# Fitting a nanobody to the helices of DsrE

How do you grip a surface that offers mostly small side chains? This site on the sulfur reduction protein DsrE is largely helical, with alanine, serine, threonine and glycine set among a few larger hydrophobic residues and several acids. A binder has to cover the nonpolar patches closely without stranding charged groups away from water.

The target sequence: MAKKLFILCTHGPEDGERAIIPFVMATAAQASDVEVVMGFQAEGVKLADKGNLAKVSAPNFPAFADLVAAYIEGGGKMLVCGPCVKTYGIDPAKDFHEGAVVVGAATFVEEAVNANSSLVY

The starting nanobody (VHH): EVQLVESGGGLVQTGDSLRLSCAASGSIGDIEIAAWFRQAPGKQRELVARVFDDGTIKYADFAKVRFTISRDTAKQTVYLQMSSLRPEDTAVYYCAVKASLLLYWGQGTQVTVSS

Numbering runs sequentially along each chain, with no antibody scheme. Nothing here is measured experimentally: all structures and binding effects are computed predictions. Each variant is compared with the template, the best design so far, and every mutation is in the binder.

At the outset, the binder's CDR3 reaches the target's T27 and A28 on one helix, D66 and L67 on another, and the loop residues F61 and P62. CDR1, CDR2 and the framework meet the target's A28 and A31 through D33, while framework W105 lies against the target's E73 and G74.

## CDR3 and the neighbouring loops

Were the binder to carry R50→S, L101→S and L102→I, how would it fare? Likely far worse than the template. The original CDR3 leucines cover the target's F61, P62, D66 and L67, while R50 in CDR2 only grazes the target's A31 and S32. The variant has no reliable pose. Disturbing the leucines' nonpolar cover is a plausible cause, but the three mutations cannot be separated.

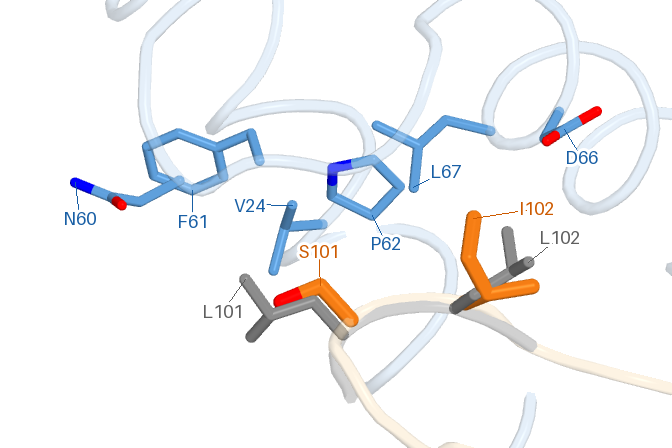
L101→S and L102→I near the target's F61, P62, D66 and L67, with old side chains gray, new ones orange and target residues blue. Each close-up shows one of several predicted models, with close polar atoms joined by dashes; the text counts only contacts that most of the models share.

Would swapping the template for a variant with G29→D, F52→R and K98→L improve our hit? No, the prediction is a lateral change, so the template stays. Leucine at 98 gives up lysine's contact and hydrogen bond with the target's T27, lying instead against A28 and A31. R52 only brushes the target's S32, where F52 rested, and CDR1 position 29 makes no lasting contact either way. Elsewhere, binder R45 and W105 gain contacts while I33 and F37 lose some, so the changes may cancel.

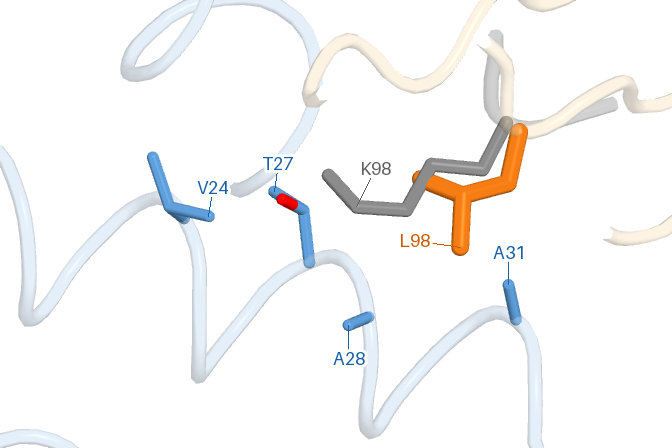
K98→L beside the target's V24, T27, A28 and A31.

Any binding penalty from F52→E with S100→M? Yes, a penalty is predicted. E52 loses contact with the target's S32, and methionine at CDR3 position 100 skims the target's P62 just as serine does. Binder R50 gains a hydrogen bond to the S32 backbone, but K98 loses its own to T27. An extra acid may also be unwelcome near the target's D33, though that is inference.

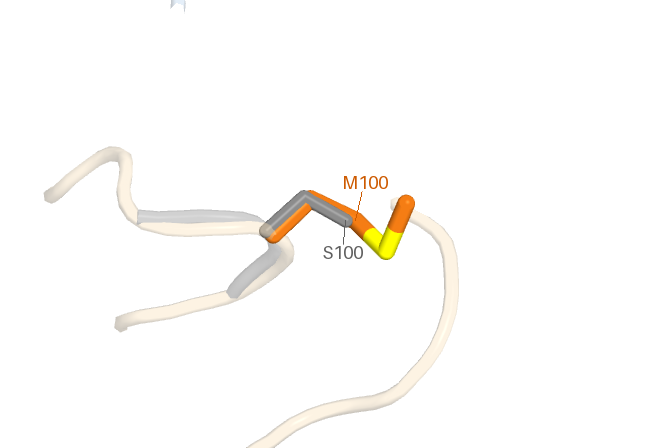
S100→M, with no target residue close enough to be drawn.

Do K98→F and L102→Y make the binder stick better? No, predicted binding is far worse. In the template, K98 hydrogen-bonds to the target's T27 and L102 fits against P62, D66 and L67. With rings at both positions, no dependable pose emerges. Either could be crowding the surface, and this variant alone cannot say which.

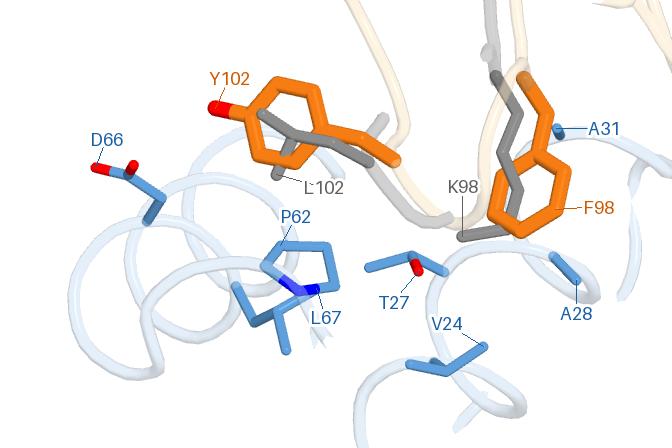
K98→F and L102→Y with the target's T27, A28, P62, D66 and L67.

How would a binder with I33→F, A35→I and L101→W compare? It is expected to fall far below the template. In CDR1, I33 normally meets the target's A28 and A31, and A35 just reaches A31. L101 lies on the target's F61 and P62. All three side chains grow and the placement becomes uncertain, perhaps because the added bulk holds the surfaces apart.

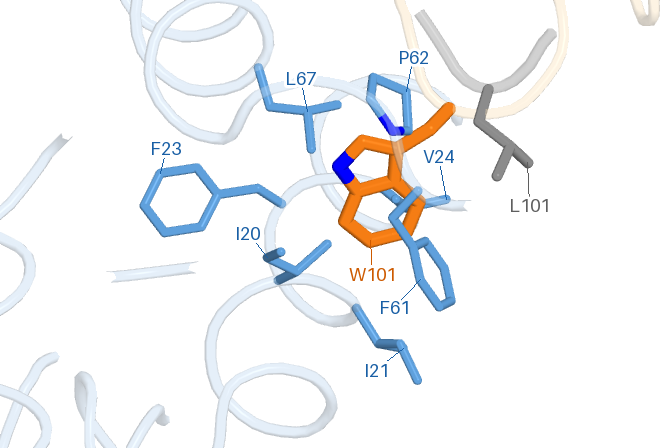
L101→W, laid onto the earlier design's pose, near the target's F23, V24, F61 and P62.

Would moving to K98→F with L102→A be an improvement? Yes, a predicted improvement, and this variant becomes the template. F98 cannot make lysine's hydrogen bond, but it lies against the target's T27 and A28, whose methyl groups suit a flat nonpolar ring. A102 keeps only the target's P62, while binder L103 gains A70 and F37 loses A31.

The earlier K98→F variant differs only in having tyrosine at 102, so tyrosine is the liability in that pairing, probably through its size. How the present gain divides between F98 and A102 remains open.

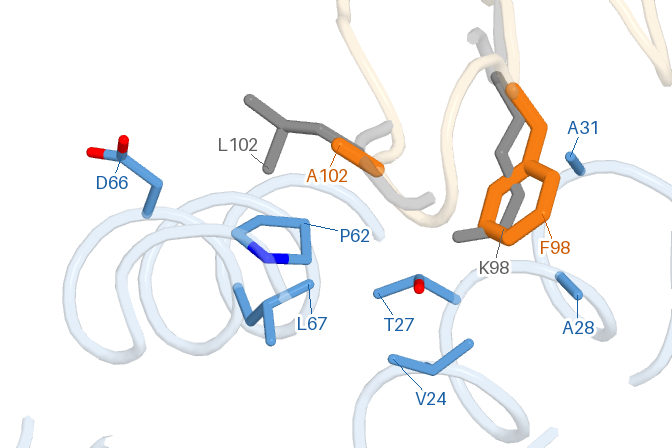
K98→F and L102→A with the target's T27, A28, P62, D66 and L67.

## The nonpolar contacts of CDR3 and CDR1

Is there a cost to L101→W with L103→Y? Yes, a large one is predicted. In this template, L101 touches the target's V24, F61 and P62, and L103 spans the target's T27 and A70. The aromatic pair yields no trustworthy pose. Leucine can bend to follow a surface, whereas these rigid rings may not fit.

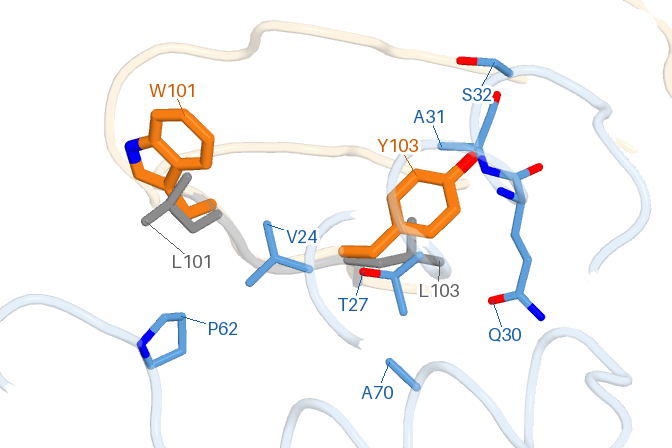
L101→W and L103→Y, laid onto the earlier design's pose, near the target's V24, T27, P62 and A70.

Do the modest mutations I33→V and A35→V tighten binding? No, the modelled binding is far worse. Both positions face the target's A31, I33 directly and A35 marginally. One side chain shortens, the other widens, and the complex has no convincing arrangement. The fit around that alanine may be exacting, although such sparse contacts hardly explain so large a drop.

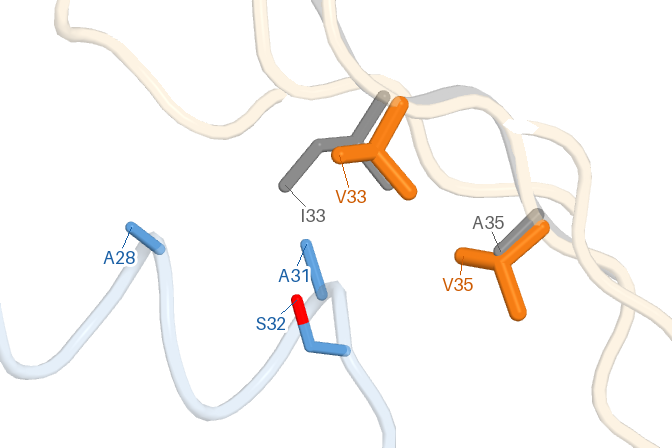
I33→V and A35→V beside the target's A28, A31 and S32.

Suppose the binder carries L101→H and L103→V: where does it land? Likely far behind the template. Histidine puts a polar ring where leucine meets the target's V24, F61 and P62, and valine has less reach for bridging T27 and A70. Either could undermine the fit, but without a credible pose we cannot see how.

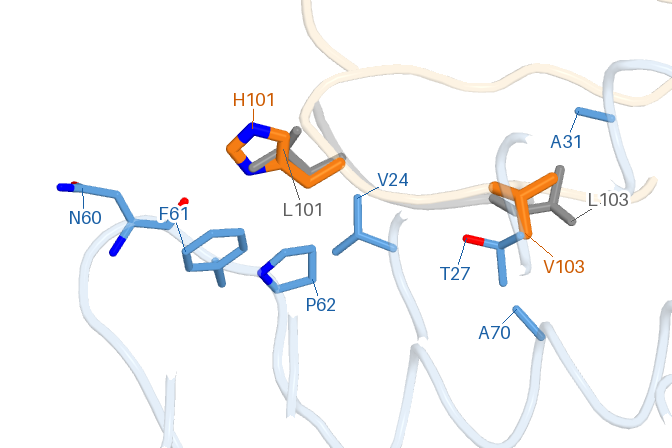
L101→H and L103→V near the target's V24, T27, F61, P62 and A70.

Should we trade the template for F98→L with A102→G? No, the prediction is a severe setback, with no settled pose. The ring over the target's T27 and A28 is gone, as is the methyl group against P62, and glycine may loosen CDR3. Leucine at 98 was tolerated in an earlier combination, so its effect may depend on its neighbours.

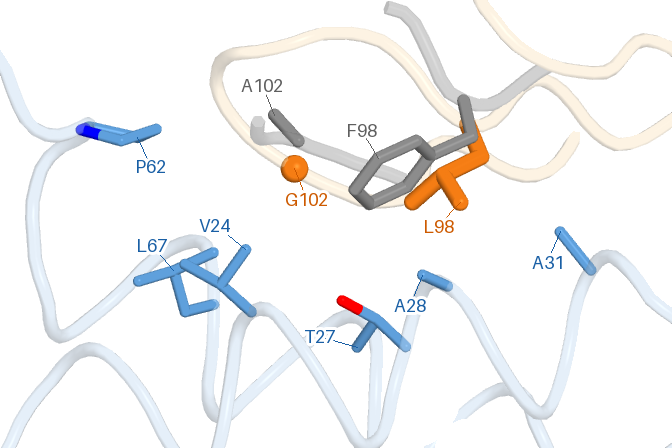
F98→L and A102→G, laid onto the earlier design's pose, near the target's T27, A28 and P62.

## CDR2 and CDR3 on either side of the site

Do F52→P and A102→L carry a penalty? Yes, predicted binding is worse. L102 regains the target's D66 and L67, but P52 loses phenylalanine's faint touch on S32. Although binder R50 now meets S32, K58 loses its salt bridge to the target's D33, and L103 and W105 lose interactions with A70. Proline may distort CDR2, outweighing a local gain in CDR3.

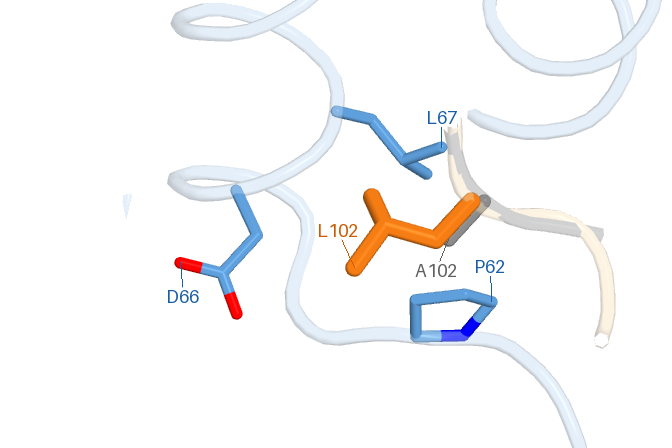
A102→L against the target's P62, D66 and L67.

Does the binder hold on better with R50→F and F52→R? Yes, predicted binding improves, and both mutations enter the template. Where R50 only grazes the target's A31 and S32, F50 sits against S32. R52 has no persistent contact. The exchange seems to put the ring where it can cover the target and the charge where water can reach it, though neither mutation is tested alone.

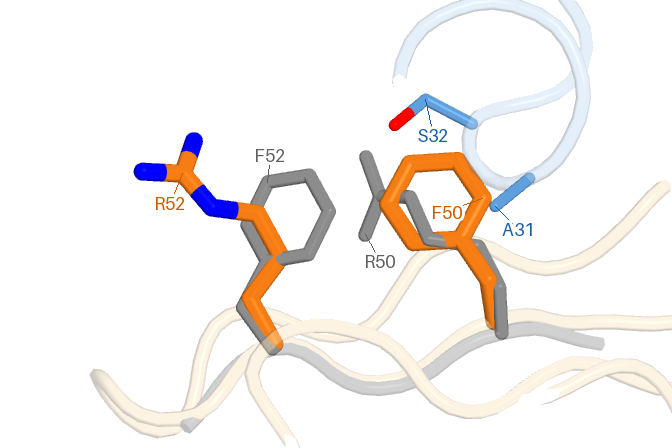
R50→F and F52→R beside the target's A31 and S32.

What would we expect from I33→S with L101→F? A binder far worse than the template, with no well-defined pose. Serine removes the hydrophobic side chain that meets the target's A31. Phenylalanine might seem a natural partner for the target's F61, but like tryptophan and histidine at 101, it appears in a variant that fares badly. A ring may fit poorly there, though each comes with other mutations.

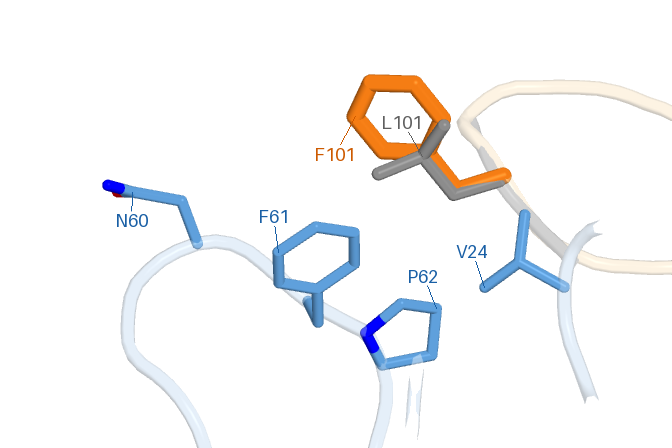
L101→F near the target's V24, F61 and P62.

Would switching to R52→Y and F98→L advance the design? No, it is a major predicted setback, and the binding geometry is unresolved. R52 has no regular target contact to lose, whereas F98 covers the target's T27 and A28. Suspicion therefore falls on losing that ring, although an effect of tyrosine cannot be excluded.

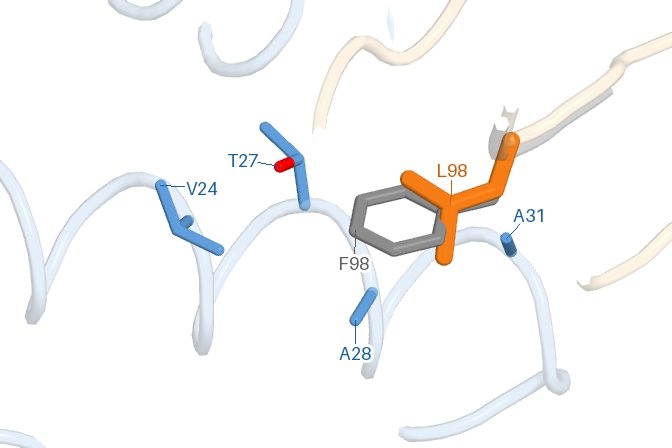
F98→L with the target's V24, T27, A28 and A31.

Do we pay anything for T56→S, L101→N and A102→L? No, the prediction is a bonus, and all three pass into the template. CDR2 position 56 stays clear of the target. N101 lets go of the target's F61 but retains V24 and P62, while L102 extends from P62 to D66 and L67. Asparagine is close to leucine in shape, which may preserve the fit while L102 adds nonpolar cover. A102→L also appeared in a worse variant, so the credit belongs to the combination.

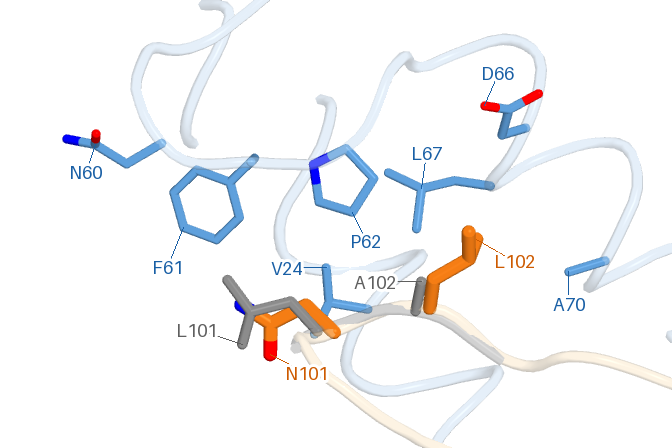
L101→N and A102→L with the target's V24, F61, P62, D66 and L67.

Do F50→Q and F98→I strengthen the grip? No, computed binding is far worse. Q50 exchanges the ring's contact with the target's S32 for a hydrogen bond to the A31 backbone. I98 shifts from the target's T27 and A28 to A28 and A31, and binder F37 also gains A31. These new contacts apparently cannot replace the broad surfaces of two rings.

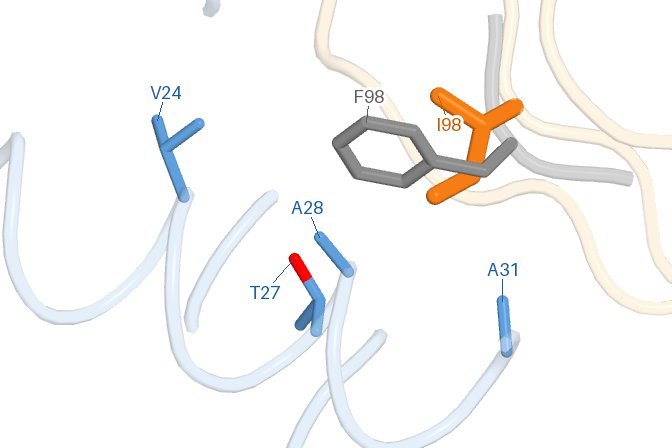
F98→I beside the target's V24, T27, A28 and A31.

## The whole interface

The best design overall carries R50→F, F52→R, T56→S, K98→F and L101→N, with position 102 back at its original leucine. It is predicted to bind far better than the starting nanobody, with a confidently modelled interface.

Its sequence: EVQLVESGGGLVQTGDSLRLSCAASGSIGDIEIAAWFRQAPGKQRELVAFVRDDGSIKYADFAKVRFTISRDTAKQTVYLQMSSLRPEDTAVYYCAVFASNLLYWGQGTQVTVSS

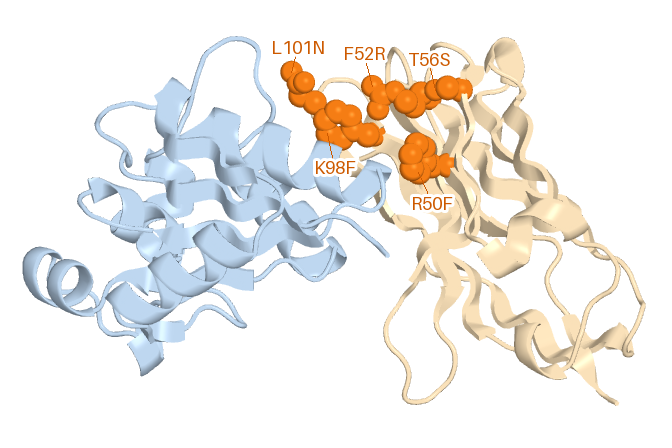
The final complex, with the target pale blue, the binder pale orange and side chains that differ from the start as orange spheres.

So what does this target want? The predictions favor phenylalanine at binder position 98, over the target's T27 and A28, and at 50, against S32. In CDR3 they favor a medium-sized residue such as asparagine at 101 beside the target's V24 and P62, leucine at 102 across P62, D66 and L67, and leucine at 103 against T27. They also favor keeping binder I33 against the target's A31, with a small A35 nearby. The framework completes the modelled interface: L47 meets the target's D33, W105 lies on E73 and G74, and R45 hydrogen-bonds to the E73 backbone.

The predictions disfavor tyrosine at 102 and, less certainly because the mutations come in groups, rings at 101, changes at 33, 35 or 103, glutamate or proline at 52, and trading F98 for an aliphatic residue. Overall they favor close, mostly nonpolar coverage of these small target residues, and an added hydrogen bond does not by itself make a better design.